Client: The target is a DUF503 domain-containing protein from Bacillota: MYIVYGKIELFLPYCGSLKEKRKVVNSIVDRVRKRFNISIAEAGYHDLWQRTVLGFAAVADGEKKAEMVASVIQETVEGSDDPLEIIAWDVEIVPYHD

The starting nanobody, numbered sequentially, is: QVQLQESGGGLVQPGGSLRLSCAASGFSISINIMSWVRQAPGEGREWVSDIQGSKGKTYYADSVKGRFTIARDNVKNTLYLLMDSLKSDDTAVYYCARRINLDKEYPLYKYWGQGTQVTVSS

This is the structural model for those sequences.
Amino acid sequence: MYIVYGKIELFLPYCGSLKEKRKVVNSIVDRVRKRFNISIAEAGYHDLWQRTVLGFAAVADGEKKAEMVASVIQETVEGSDDPLEIIAWDVEIVPYHD
Amino acid sequence: QVQLQESGGGLVQPGGSLRLSCAASGFSISINIMSWVRQAPGEGREWVSDIQGSKGKTYYADSVKGRFTIARDNVKNTLYLLMDSLKSDDTAVYYCARRINLDKEYPLYKYWGQGTQVTVSS
Repeated sequence: MYIVYGKIELFLPYCGSLKEKRKVVNSIVDRVRKRFNISIAEAGYHDLWQRTVLGFAAVADGEKKAEMVASVIQETVEGSDDPLEIIAWDVEIVPYHD
Repeated sequence: QVQLQESGGGLVQPGGSLRLSCAASGFSISINIMSWVRQAPGEGREWVSDIQGSKGKTYYADSVKGRFTIARDNVKNTLYLLMDSLKSDDTAVYYCARRINLDKEYPLYKYWGQGTQVTVSS
């Protein structure tokens, strides 16, 4: 089995409060969680209106499924209705063996 | 264990073409940002091109736009740089690298290949 983990950093140019940022972040997180049994949360820049880091981790039963988890997260973020820019993206897929 | 291995460099005349390859192992190029970066003798490293995301969106430095094409083969886990209309100014060691941010002024790279020499000379 495999562990997929990583982080994605976003710029949110039109957020003017932490409340607005929370709304955008929660929407992305909820949409990802509907697709996978995954740990995903804001992991940095909690106090900035226009920046966030989302950290994630999941177990996958194959390397291709681990890649699909990462792809879907990126596509979910890119498909957001709210204007945003991905400014960093880093993902690891590691084997976890008995 | 991560490895990036470039190949396909060589000596070519001005106006010629080359295709560089970079075989990656230990991570997937399809889910990460991949770059070509070059370094001319006695100079700093210069970003050349990126390919990023599941959709494979591509970006180029102005100095190579229209002449170079970045591509990837996700099945072979291999990155390519197709270089056309080569000029003497393109002479450099070309590196394949895994990039982790999109900041144009302060790019950050996690893994580097060893490089392949491209020499454009009459």

Consultant: All structures and binding outcomes here are predictions, with no measurements behind them.

Client: What does Asn32Tyr, in the binder's CDR1, do?

Consultant: It is predicted to boost binding, and this design becomes the parent. Tyrosine keeps asparagine's hydrogen bond to the backbone of target Val91 and also rests against that residue. The added surface probably outweighs contacts lost nearby, at binder Ser28 and Ile31.

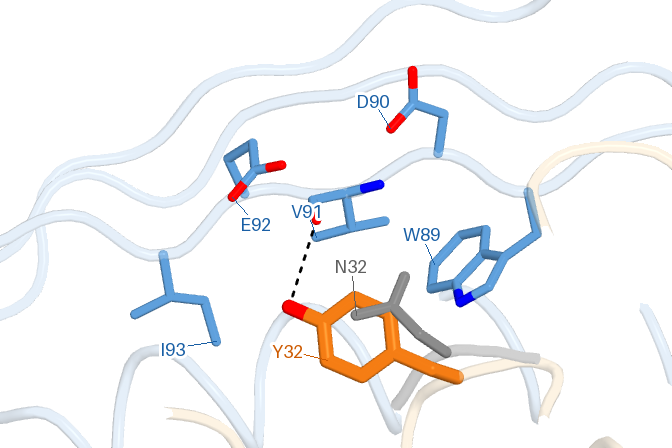
Asn32Tyr beside target Trp89 to Ile93, with the old side chain gray, the new one orange and the target blue. Throughout, dashed lines are the polar contacts of just the one model drawn; the text goes by what most predictions agree on, which may be fewer bonds.

Client: How about Gly56Ala in CDR2 with Arg99Lys in CDR3?

Consultant: Computed binding is about level, so the parent stays. Neither residue at 56 holds a lasting contact with the target, and both at 99 only graze its Trp89.

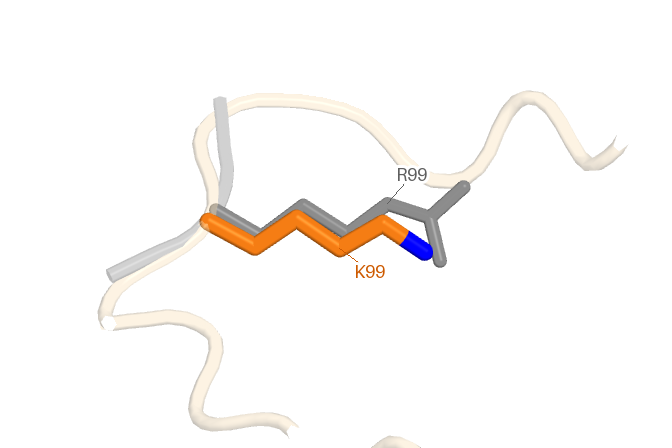
Arg99Lys, with no target residue near enough to show.

Client: And Ile31Arg in CDR1 with Ile100Arg in CDR3?

Consultant: The calculation strongly disfavors them. In the parent, these isoleucines lie against target Glu67 and Asp90 respectively, and their backbones hydrogen-bond to target Trp89. Arginine might seem suited to such acidic neighbours, but no reliable binding arrangement emerges. Long, charged chains may fit poorly here, though either substitution could be responsible.

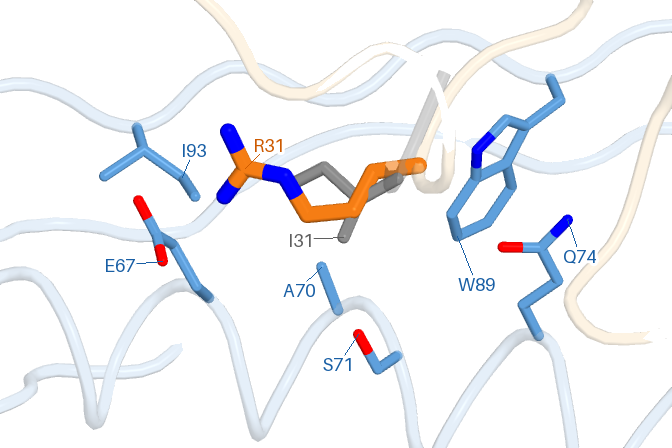
Ile31Arg near target Glu67, Ala70, Ser71 and Trp89.

Client: What about Ser28Arg in CDR1?

Consultant: Predicted binding hardly moves, and the parent is kept. Serine only brushes target Glu67 in this parent. Arginine leans on it but forms no salt bridge, despite the opposite charges.

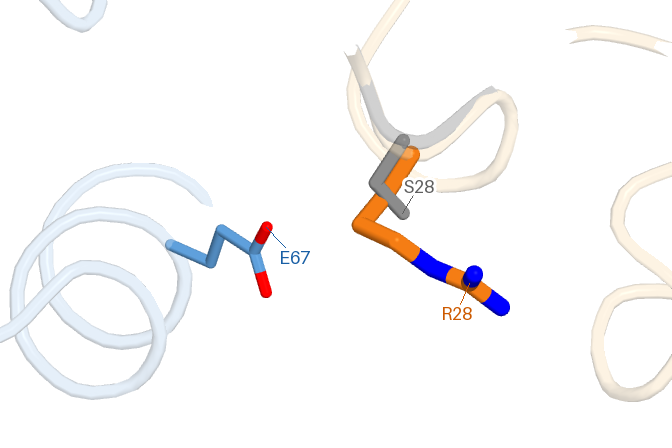
Ser28Arg beside target Glu67.

Client: What happens with Ile100Val and Asn101Val in CDR3?

Consultant: The modelled interface improves, and both are carried forward. Binder Val100 preserves the backbone pairing with target Trp89 and the contact with Asp90. Binder Val101 touches target Ala88 less than asparagine does, while binder Ile31 settles against target Ala70. Valine suits extended backbones and may help the loop lie along the target's strand, but neither substitution is isolated.

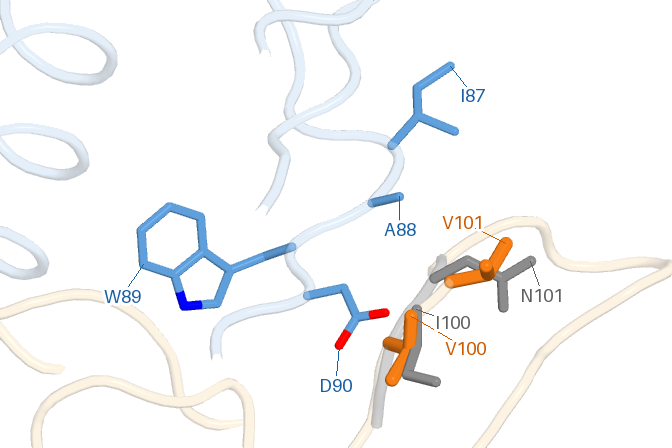
Ile100Val and Asn101Val along target Ile87 to Asp90.

Client: And Gln52Phe in CDR2, with the reversion Val101Asn?

Consultant: Computed binding goes up, making this the parent. Glutamine scarcely reaches target Ile86, whereas phenylalanine sits against both Ile86 and Trp89, plausibly covering a hydrophobic patch. Binder Asn101 regains its contact with target Ala88, so the credit may be shared. Hydrogen bonds also shift: binder Ser28 and Ser54 bond to target Glu67 and Gln74 respectively, while binder Tyr32 loses its bond to target Val91.

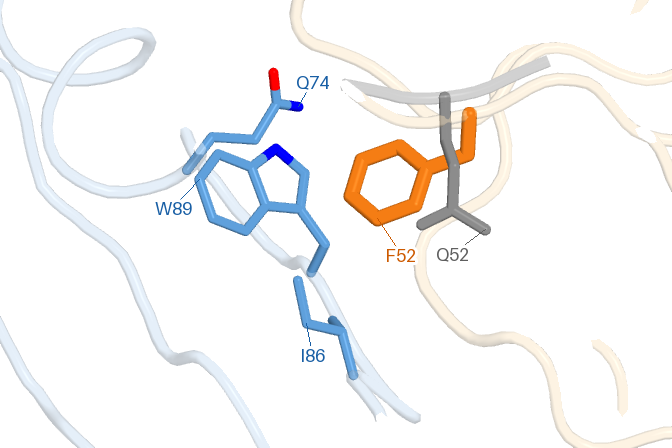
Gln52Phe near target Gln74, Ile86 and Trp89.

Client: How does Phe52Gly fare with Tyr106His in CDR3?

Consultant: The pair is predicted to diminish binding and is dropped. Glycine has no side chain to cover target Ile86 and Trp89. Binder position 106 has no persistent target contact either way, so the missing ring at 52 is the likelier, though unproven, cause.

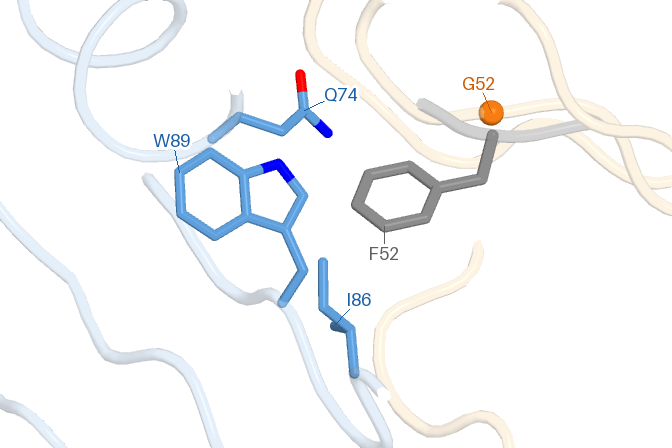
Phe52Gly near target Gln74, Ile86 and Trp89.

Client: What about Ile31Tyr with Gly53Gln in CDR2?

Consultant: Computed binding goes down sharply, so the parent stands. There, binder Ile31 nestles against Glu67 and Ser71 of the target's helix, and binder Gly53 skims its Gln74 and Glu78. Enlarging both may crowd the helix, but this design cannot be placed on the target with confidence, so that remains a guess.

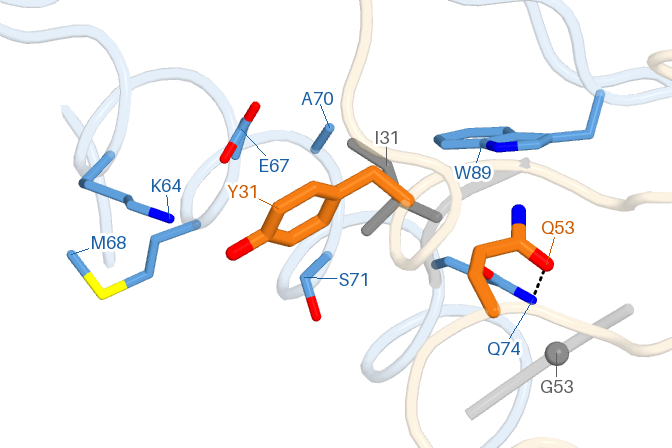
Ile31Tyr and Gly53Gln with target Glu67, Ser71, Gln74 and Trp89.

Client: And Phe52Met with Tyr111Phe in CDR3?

Consultant: The modelled interface deteriorates, and neither is kept. Methionine still reaches target Ile86 but misses Trp89, suggesting that a flexible hydrophobic chain cannot fully replace the ring. Removing the hydroxyl at binder position 111 also ends a faint contact with target Glu92.

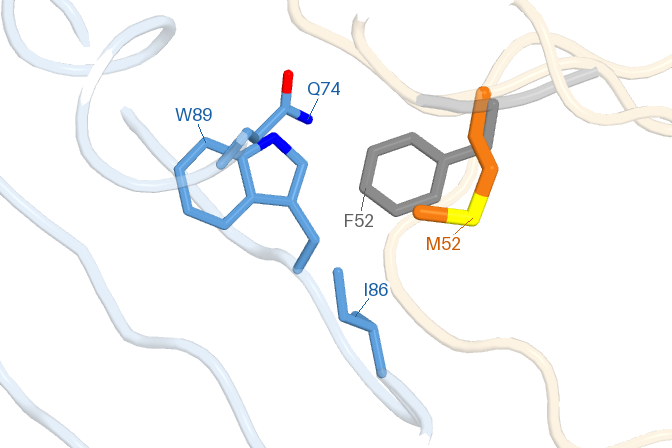
Phe52Met near target Gln74, Ile86 and Trp89.

Client: What do Ser28Gly and Ile31Leu do together?

Consultant: The calculation has no clear preference, so the parent remains. Leucine reproduces isoleucine's contacts with target Glu67 and Ser71 and its backbone bond to Trp89, as befits a similar aliphatic side chain. Glycine gives up serine's hydrogen bond to target Glu67 at little apparent cost.

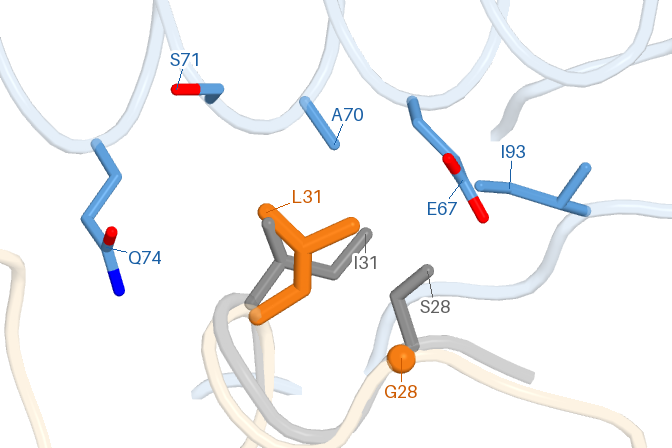
Ile31Leu and Ser28Gly beside target Glu67, Ala70 and Ser71.

Client: And Ser28Thr with Ile31His?

Consultant: This design is heavily disfavored by the calculation and set aside. Threonine keeps the hydrogen bond to target Glu67. Histidine retains the backbone bond to target Trp89 but no longer fits against Glu67 and Ser71, and binder Ser54 loses its bond to target Gln74. A polar ring may suit position 31 poorly, although it is not tested alone.

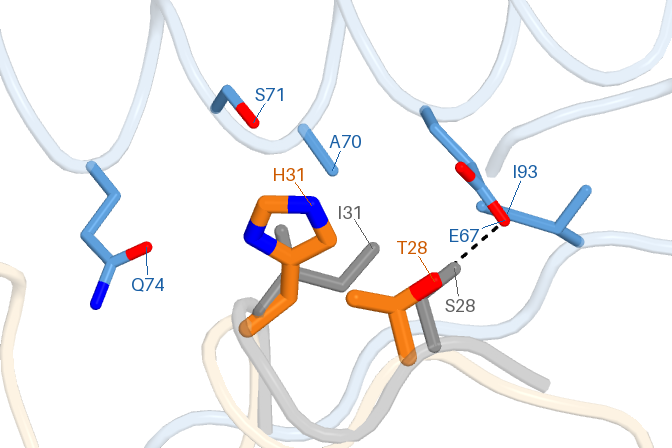
Ile31His and Ser28Thr beside target Glu67, Ala70 and Ser71.

Client: How about Phe52Ile with Val100Ile?

Consultant: They are predicted to diminish binding greatly, so the parent is retained. Like methionine, isoleucine at 52 touches target Ile86 but loses Trp89. Binder Ile100 makes the same contacts as valine. The missing aromatic contact probably matters, but the contacts do not explain why the drop exceeds that of the glycine design.

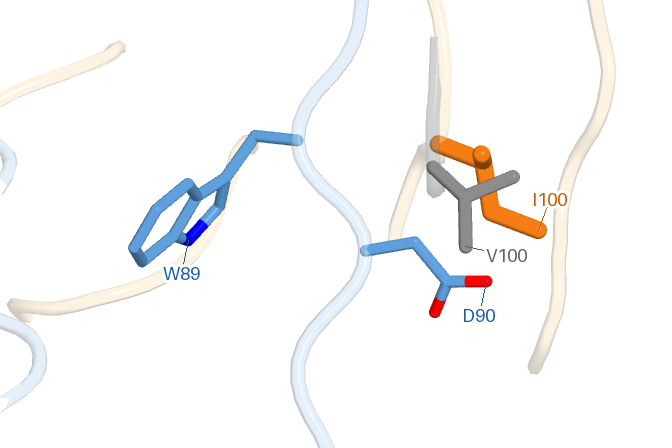
Val100Ile beside target Trp89 and Asp90.

Client: What does Ser28Arg do on the current parent?

Consultant: Computed binding is again essentially unchanged, and serine stays. Arginine trades the hydrogen bond to target Glu67 for simple contact, while binder Tyr32 recovers its bond to target Val91. The bond from position 28 appears dispensable.

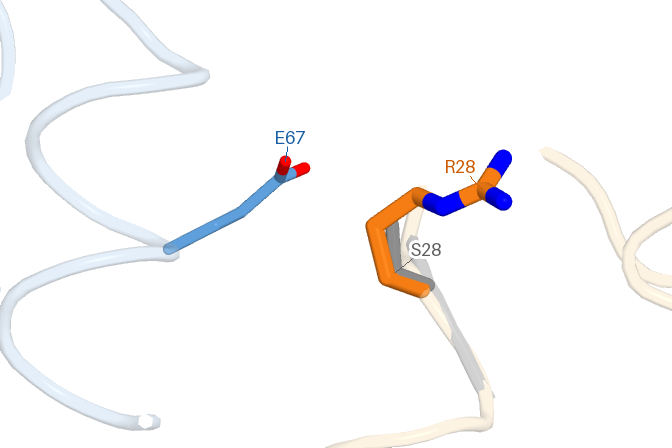
Ser28Arg next to target Glu67.

Client: And Ser30Asp in CDR1 with Arg98Lys in CDR3?

Consultant: Computed binding goes down, and both are discarded. Lysine keeps the salt bridge to target Glu92 and adds a hydrogen bond to the Val91 backbone, while either residue at 30 only grazes target Gln74. These contacts do not account for the loss, though negative charge near an acidic helix might contribute.

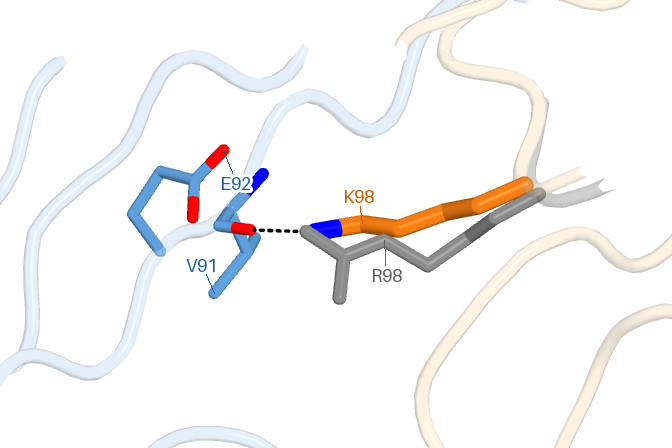
Arg98Lys beside target Val91 and Glu92.

Client: What about Ser28Ile with Asp103Glu in CDR3?

Consultant: Predicted binding holds steady, leaving the parent in place. Isoleucine rests on target Glu67 without serine's hydrogen bond. Binder Asp103 lightly touches target Ile87, whereas the longer glutamate approaches the like charge of target Glu9, with no evident net penalty.

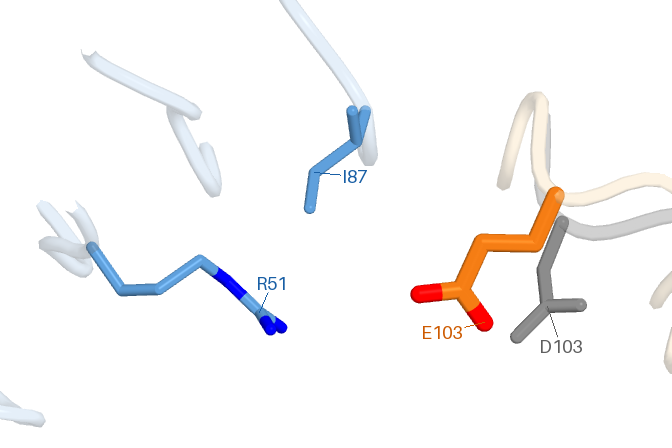
Asp103Glu near target Arg51 and Ile87.

Client: And Ile31His with Val100Ile?

Consultant: The modelled interface deteriorates markedly, and neither is adopted. Here histidine keeps isoleucine's contacts and adds a hydrogen bond to target Ser71, while binder Ile100 matches valine's contacts. Elsewhere, binder Ile33 loses touch with target Trp89, and binder Ser54 loses its bond to target Gln74. Lost helix contact therefore cannot explain both histidine designs. The cost of burying a polar ring might, but Val100Ile could also contribute here.

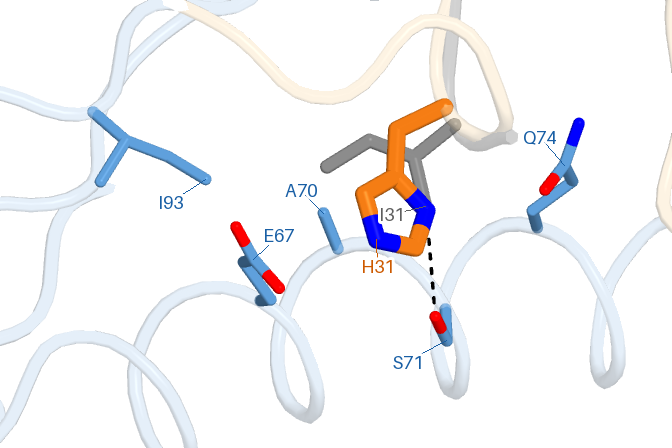
Ile31His beside target Glu67, Ala70, Ser71 and Gln74.

Client: Which design is best overall?

Consultant: The one carrying Asn32Tyr, Gln52Phe and Ile100Val, which has a confidently modelled interface and is predicted to bind far better than the start: QVQLQESGGGLVQPGGSLRLSCAASGFSISIYIMSWVRQAPGEGREWVSDIFGSKGKTYYADSVKGRFTIARDNVKNTLYLLMDSLKSDDTAVYYCARRVNLDKEYPLYKYWGQGTQVTVSS

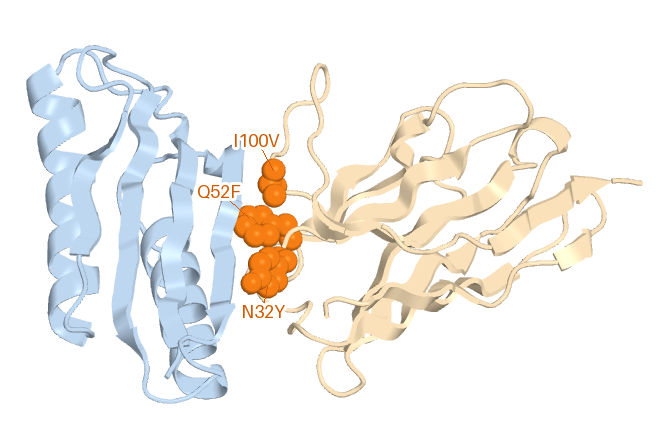
The final complex, with the target pale blue, the binder pale orange, and Asn32Tyr, Gln52Phe and Ile100Val as orange spheres.

Client: So what does this target want from a binder?

Consultant: The predictions favor a CDR3 that pairs with the target's strand, backbone to backbone: binder Val100 with target Trp89, and binder Leu102 with target Ile87. Valine looks preferable to isoleucine at 100, though it is never changed alone. Positive side chains meet the strand's acidic residues, with binder Arg98 bridging to target Glu92 and binder Lys110 to target Asp90 and Glu92.

Around that pairing, they favor aromatic rings: binder Tyr32 on target Val91, and binder Phe52 over target Ile86 and Trp89, the latter also touched by binder Ile33. Against the helix, they favor isoleucine or leucine at binder position 31, while binder Ser54 hydrogen-bonds to target Gln74 and Glu78. Binder position 28 tolerates varied side chains.

The calculation disfavors designs with arginine, tyrosine or histidine at 31, those lacking the ring at 52, and Ser30Asp with Arg98Lys. These warnings all come from paired substitutions, so partners such as Gly53Gln and Ile100Arg deserve caution too.